Sequence changes in a 72-residue minibinder against a DUF493 domain-containing protein from Bacteroidota

The target was a DUF493 domain-containing protein from Bacteroidota; the sequence used may be one domain of it.

Target sequence: MEPSQFRDLLNENNAWPSVYMFKFICPSDASTIAEVKGLFQGEISDLVMRDSSNGNYVSITIKTRVHDAGEVITYYEKASHIKGLMAL

The site combined a greasy surface with polar and charged patches. Phe6, Leu9, Leu10, Asn13 and Tyr76 of the target lay in helices, while Lys23, Ile25, Arg50, Tyr57, Ser59, Met86 and Leu88 lay in strands. A polar loop, Ser52 to Asn56, bordered one side, and Met1 and the Gly84-Leu85 loop also took part. All structures and binding effects described here were computed; none was measured in a laboratory.

The binder was a helical minibinder, and its starting sequence served as the first reference.

Starting design: MTAKEIIKALLKRLIENHPQAAFALDYVERYEIPRDQADDLFELLLDLVKDDPELYELVEKAKKEVDEVFNQ

Predicted structure:
Amino acid sequence: MEPSQFRDLLNENNAWPSVYMFKFICPSDASTIAEVKGLFQGEISDLVMRDSSNGNYVSITIKTRVHDAGEVITYYEKASHIKGLMAL
Amino acid sequence: MTAKEIIKALLKRLIENHPQAAFALDYVERYEIPRDQADDLFELLLDLVKDDPELYELVEKAKKEVDEVFNQ
Repeated sequence: MEPSQFRDLLNENNAWPSVYMFKFICPSDASTIAEVKGLFQGEISDLVMRDSSNGNYVSITIKTRVHDAGEVITYYEKASHIKGLMAL
Repeated sequence: MTAKEIIKALLKRLIENHPQAAFALDYVERYEIPRDQADDLFELLLDLVKDDPELYELVEKAKKEVDEVFNQ
């Protein structure tokens, strides 16, 4: 998907500023979980974690205030560098 | 169809209303998805579309198909 197309879809489906909900499926090791939390550097309004049935993954839901679609895209771009992390 | 193919088709269908699905699609295109990771993904997708009955049913159908593939 082209970056401009993704930004347009974000704008069509969201109002800004808002509290945006990020969802991740993360390997269940402590350092990767810390990397995910560190992306937000204290901006977290709410955090929920659940283990997978086998314990190999943890789902992480993070709510944070964002001002526009560009900020959301930046969070996803930073998350894309974390090994083994699936973002939703 | 493989589990990967079913998941990719589902995610493509969701992007118009839930553009964040594009990030999961990018991941699924690059990596194999073990069953426990797929289970977690489906739980998150059902929550994502919980207020859209048509999409909710679509996700549930895909989950059943993926479960059948993994059970074989």

In its modelled complex, helix 2 of the binder placed Pro19 against target Phe6, Leu9, Leu10 and Asn13, Phe23 against Phe6, Tyr76 and Ala87, and Tyr27 against Gly84, Leu85 and Met86. Helix 3 set Asp36 beside the polar loop, Glu43 and Asp47 in salt bridges with Arg50 and Lys23 respectively, and Leu44 among Lys23, Ile25, Ser59 and Leu88. Each mutant below was compared with the reference of the moment, which was replaced only when a mutant ranked higher.

(1) The I15V mutant, altered near the end of binder helix 1, ranked level with the reference in the predictions, and the starting design was kept. Ile15 had rested on target Met1; the smaller Val15 hardly reached it. The backbone hydrogen bond from binder Glu16 to Asn13 also disappeared, as did the contacts of Pro19 with Leu10 and Asn13. Since the predicted binding did not move, these contacts appeared to contribute little.

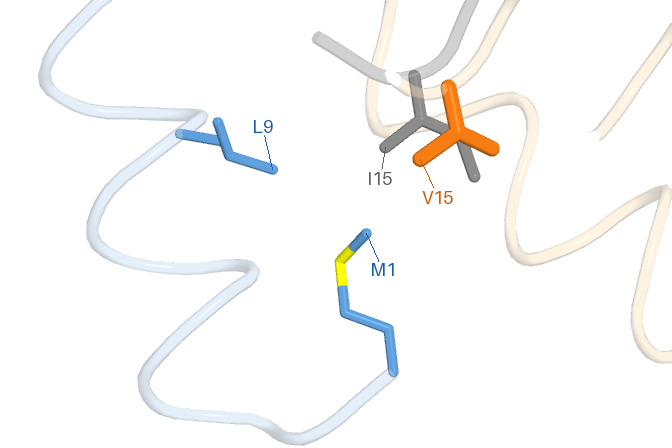
Close-up of I15V, with the old side chain in gray, the new one in orange and target residues Met1 and Leu9 in blue. Only one of the repeated predictions is pictured each time, with dashes for its possible hydrogen bonds; the text follows the consensus of the predictions, so the two can differ.

(2) The P19M mutant, changed at the start of binder helix 2, ranked lower than the reference, a plain predicted loss, and was dropped. Pro19 had sat against target Phe6, Leu9, Leu10 and Asn13. Met19 instead touched Leu88, and the whole binder settled in a shifted pose, in which Ile15 left Met1 and Gln20 exchanged Leu88 for Tyr76. The larger, more flexible methionine probably did not fit the space that proline had filled.

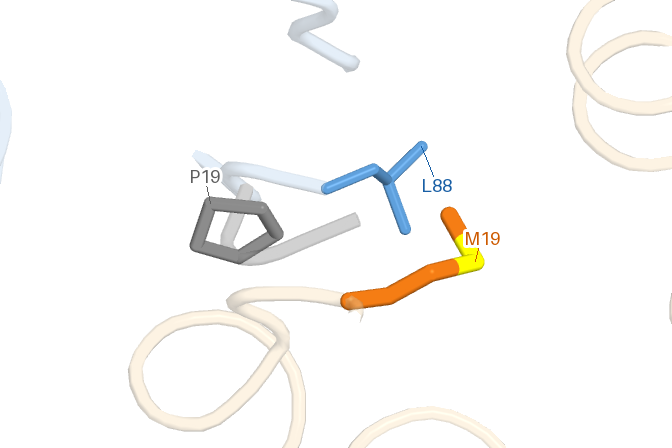
Close-up of P19M, with the old binder laid onto the new pose and target residue Leu88 drawn.

(3) The E16P mutant, altered in binder helix 1, ranked higher: the modelled interaction grew plainly stronger, and this design became the new reference. The backbone of residue 16 hydrogen-bonded to target Asn13 both before and after the swap. Elsewhere, Pro19 lost its contact with Asn13 and Leu44 its contact with Leu88. The listed contacts therefore did not explain the predicted gain.

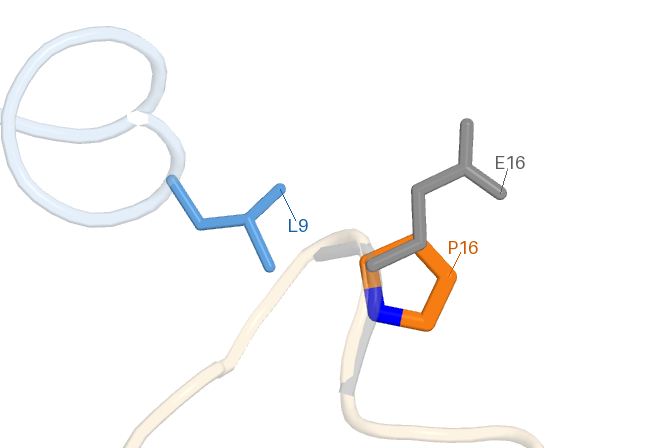
Close-up of E16P, with target residue Leu9 drawn.

(4) The N17S mutant, one position further along helix 1, was predicted to bind about as well as the reference, which stayed in place. Asn17 had only grazed target Asn13, and Ser17 did the same. Binder Asp47 moved into closer contact with Lys23, without a visible benefit. A side chain with so little to do at the interface could presumably be exchanged for another small polar one at no cost.

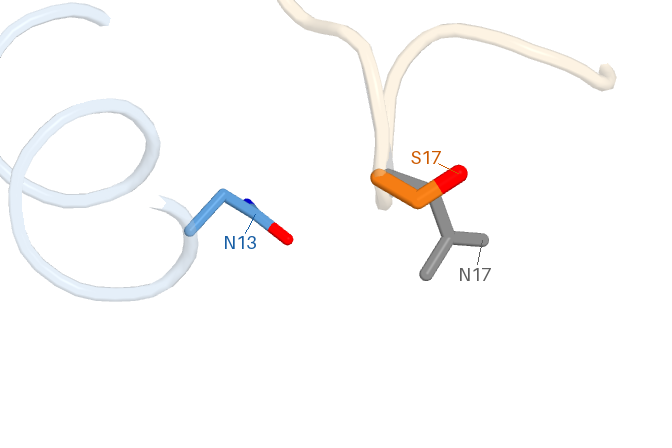
Close-up of N17S, with target residue Asn13 drawn.

(5) The Q37P mutant, changed in binder helix 3, brought no clear predicted gain or loss, so the reference was retained. Gln37 had touched target Tyr57 and Met86; Pro37 kept Tyr57 but gave up Met86. Nearby, Asp36 traded its hydrogen bond with Asn56 for one with Ser52, Pro34 left Tyr57, and Leu41 left Ile25, while Asp47 gained contact with Lys23. These gains and losses may simply have offset one another.

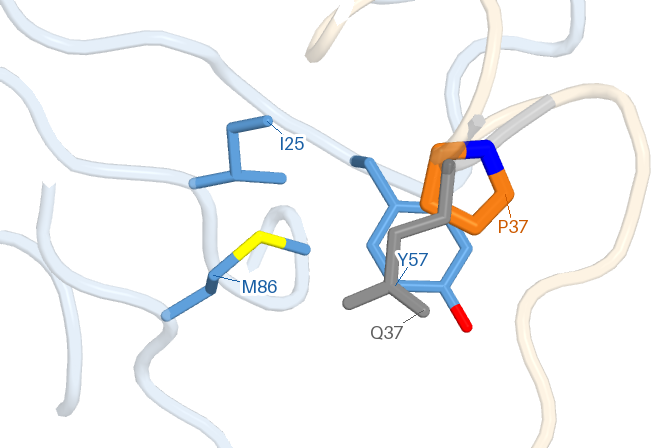
Close-up of Q37P, with target residues Ile25, Tyr57 and Met86 drawn.

(6) The Y27L mutant, altered in binder helix 2, gave a plainly weaker modelled interaction and was not carried forward. In the reference, Tyr27 covered target Leu85 and Met86. Leu27 made only marginal contact with target Pro27 and Gly84, and the binder shifted: Phe23 lost Phe6, and the backbone pairing of Ala24 with Ala87 broke. New polar contacts from Asp36 and Asp40 to the Ser52-Asn56 loop did not make up the difference. Leucine, smaller and without an aromatic ring, probably covered this patch less well.

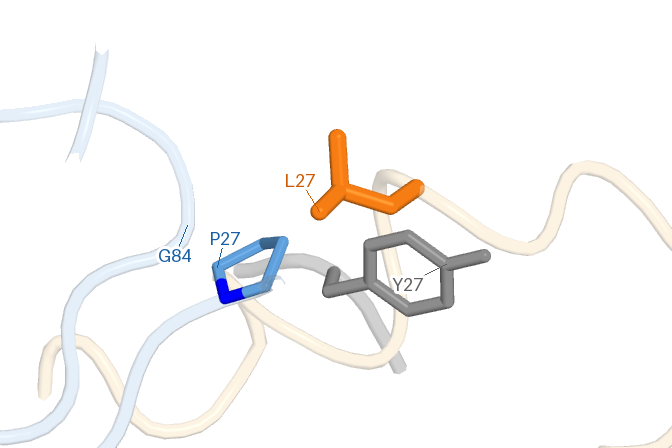
Close-up of Y27L, with the old binder laid onto the new pose and target residues Pro27 and Gly84 drawn.

(7) The D36E mutant, changed at the start of binder helix 3, ranked higher, with a plain predicted gain, and replaced the reference. Asp36 had touched target Asn54 and Tyr57 and hydrogen-bonded to Asn56. Glu36 held Asn56, added a hydrogen bond to Ser52, and bonded to the backbone of Asn54, Gly55 and Asn56. Leu41 lost Ile25, while Asp47 gained contact with Lys23. The likely reason was reach: glutamate carries the same charge on a longer side chain.

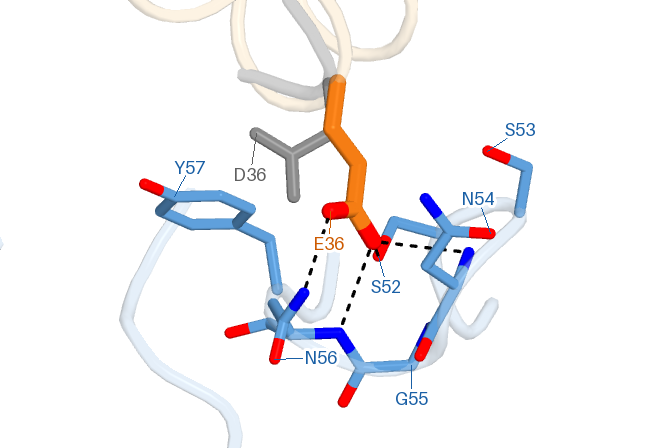
Close-up of D36E, with target residues Ser52, Ser53, Asn54, Gly55, Asn56 and Tyr57 drawn.

(8) The F23L/E36D mutant combined a swap in helix 2 with a return to the earlier residue in helix 3, and its predicted binding matched that of the reference, which remained. Leu23 kept target Tyr76 and Ala87 but lost Phe6. Asp36 kept its hydrogen bond to Asn56 but lost those to Ser52 and to the loop backbone. Ala22 and Leu41 regained Met1 and Ile25. Because the swaps came together, their separate effects could not be told apart, and the contacts did not settle why the pair held level.

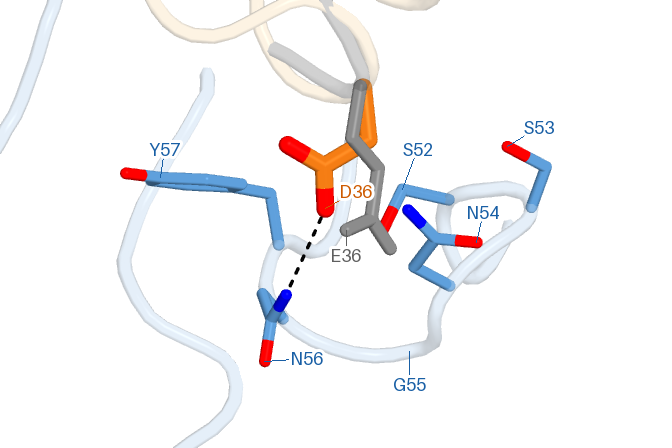
Close-up of E36D from the F23L/E36D mutant, with target residues Ser52, Ser53, Asn54, Gly55, Asn56 and Tyr57 drawn.

(9) The Y27A mutant returned to the tyrosine of helix 2 and ranked far lower, a large predicted loss that left the reference standing. Tyr27 had spanned target Leu85 and Met86, whereas Ala27 touched Met86 alone. No other contact change was recorded, so the loss of the large aromatic side chain was the natural explanation.

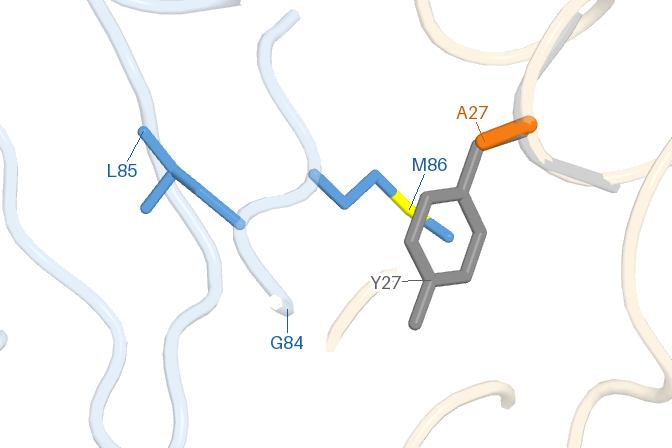
Close-up of Y27A, with target residues Gly84, Leu85 and Met86 drawn.

(10) The N17H mutant, again at the end of helix 1, left the modelled interaction essentially unchanged, and the reference was kept. His17, like Asn17 before it, came only to the fringe of target Asn13. Together with the serine version, this suggested that the position lay too far out for side-chain size to matter much.

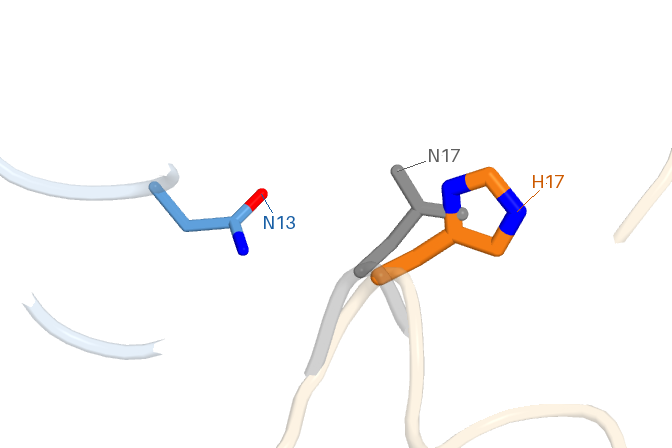
Close-up of N17H, with target residue Asn13 drawn.

(11) The L44R/L45E mutant placed two charged residues in helix 3, and the modelled interaction became far weaker; the reference did not change. Leu44 had lain against target Lys23, Ile25 and Ser59. Arg44 hydrogen-bonded to Ser59 and touched Leu88, but sat close to Arg50, which has the same charge. Leu45 had rested on Leu88, which Glu45 scarcely met, and Leu48 lost Leu88 too. Repulsion between the arginines may have contributed, though the two swaps could not be separated.

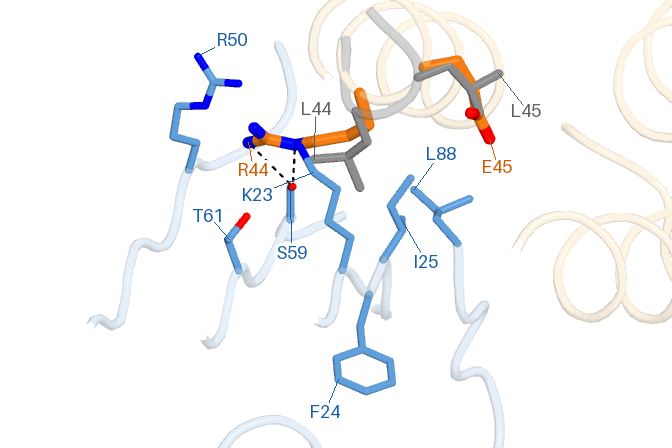
Close-up of L44R/L45E, with target residues Lys23, Phe24, Ile25, Arg50, Ser59, Thr61 and Leu88 drawn.

(12) The Y27Q mutant was predicted to bind much more weakly than the reference, which was kept. In place of Tyr27's contacts with target Leu85 and Met86, Gln27 formed a hydrogen bond to the backbone of Leu85. Neighbours moved as well: Phe23 lost Ala87, Ala24 lost Met86, and Gln20 lost Tyr76, although Pro19 regained Asn13. One polar bond evidently did not replace the broad aromatic surface in the model.

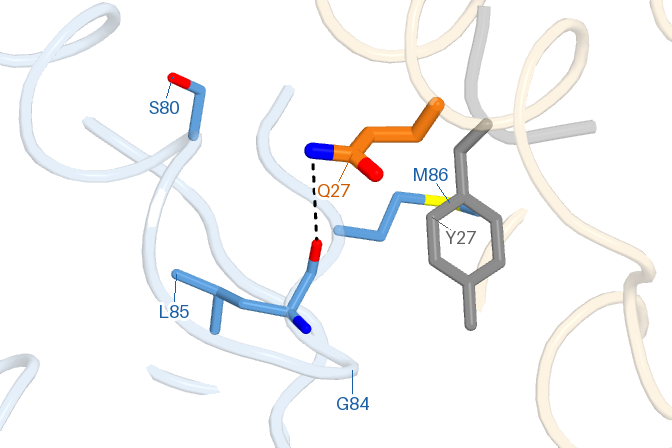
Close-up of Y27Q, with target residues Ser80, Gly84, Leu85 and Met86 drawn.

(13) The E43Q mutant, altered in helix 3, ranked level with the reference, which was retained. Glu43 had formed a salt bridge with target Arg50; the uncharged Gln43 made no lasting contact with the target. Losing that bridge carried no visible predicted cost, perhaps because it was exposed to water and worth little.

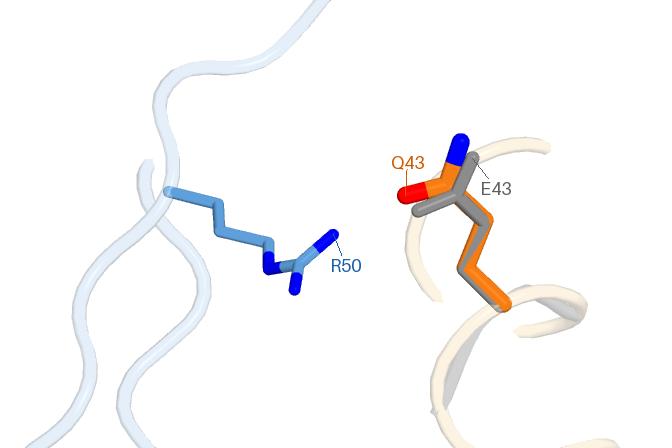
Close-up of E43Q, with target residue Arg50 drawn.

(14) The E43P/L44V mutant changed two neighbours in helix 3 and ranked far lower, so it was set aside. Pro43 lost the salt bridge to target Arg50. Val44 kept Lys23 and Ile25 and gained Leu88, but lost Ser59. Further away, the backbone bond from Pro16 to Asn13 vanished. The glutamine swap had shown that losing the bridge alone was tolerated, so the contacts did not fully explain this large predicted loss, nor show which swap caused it.

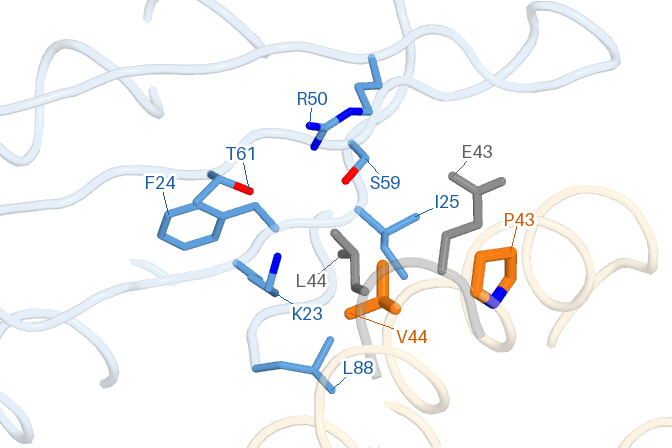
Close-up of E43P/L44V, with target residues Lys23, Phe24, Ile25, Arg50, Ser59, Thr61 and Leu88 drawn.

(15) The E36L mutant, at the head of helix 3, suffered a large predicted loss, and the reference was unchanged. Glu36 had been hydrogen-bonded to target Ser52, Asn56 and the loop backbone. Leu36 made none of those bonds and only skimmed Asn54, Asn56 and Tyr57. A greasy side chain could not satisfy this polar loop, which probably accounted for much of the drop.

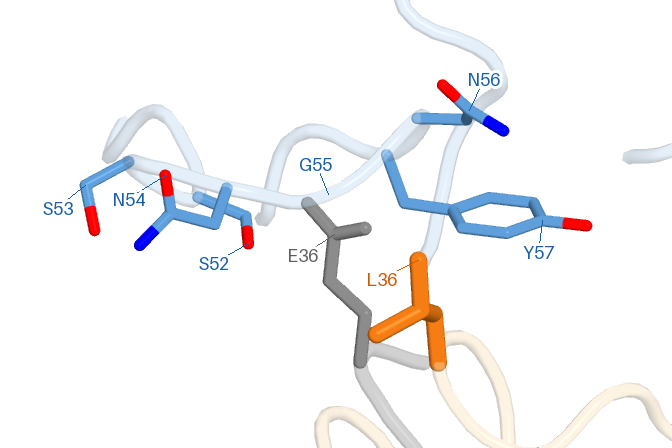
Close-up of E36L, with target residues Ser52, Ser53, Asn54, Gly55, Asn56 and Tyr57 drawn.

(16) The A22S/L44D mutant paired a swap in helix 2 with one in helix 3 and ranked higher, a plain predicted gain that made it the new reference. Ser22 rested on target Met1, which Ala22 had scarcely met. Asp44 gave up Ile25 but kept Ser59, now through a hydrogen bond, and formed salt bridges with Lys23 and Arg50. A negative charge between two positive ones offered a plausible reason, although the share owed to each swap remained unknown.

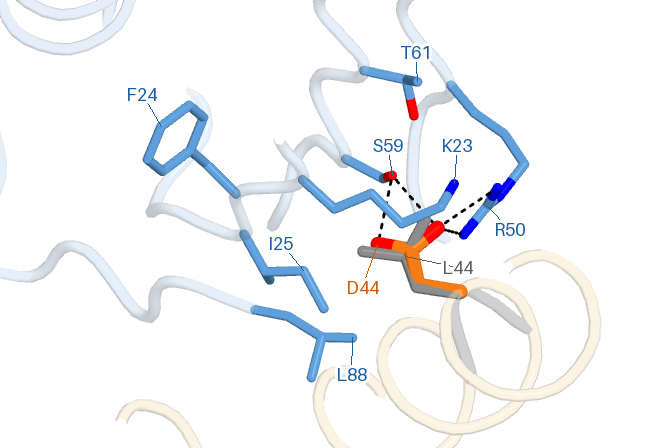
Close-up of L44D from the A22S/L44D mutant, with target residues Lys23, Phe24, Ile25, Arg50, Ser59, Thr61 and Leu88 drawn.

This last mutant was the best design overall. It carried E16P, A22S, D36E and L44D, and was predicted to bind far better than the starting design.

Final design: MTAKEIIKALLKRLIPNHPQASFALDYVERYEIPREQADDLFEDLLDLVKDDPELYELVEKAKKEVDEVFNQ

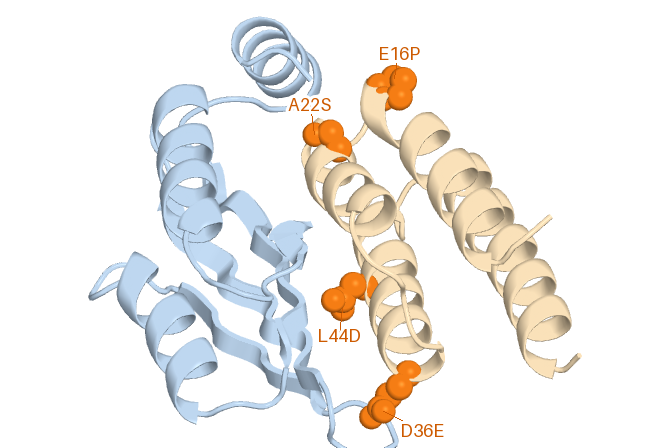
The whole final complex, with the target in pale blue, the binder in pale orange and the side chains that differ from the start shown as orange spheres.

Taken together, the predictions favored a binder that matched each patch of this target in kind. Opposite Leu85 and Met86, position 27 called for a large aromatic side chain: tyrosine outranked leucine, alanine and glutamine. Opposite Phe6, Leu9 and Leu10, proline at position 19 was preferred to methionine, the only alternative tried. Beside the Ser52-Asn56 loop, position 36 favored an acid, with glutamate ahead of aspartate when tested alone, and leucine was to be avoided.

Near Lys23 and Arg50, aspartate at position 44 looked favorable and arginine unfavorable, but both came from paired swaps, so the lesson is tentative. Acidity was not needed everywhere: glutamine at position 43 cost nothing. Proline at position 16 was favored for reasons the contacts did not reveal. Positions 15, 17 and 37 tolerated the swaps tried, leaving them open to changes made for other purposes. Phe23 and Leu45 were altered only alongside other residues, so their own importance remained unresolved.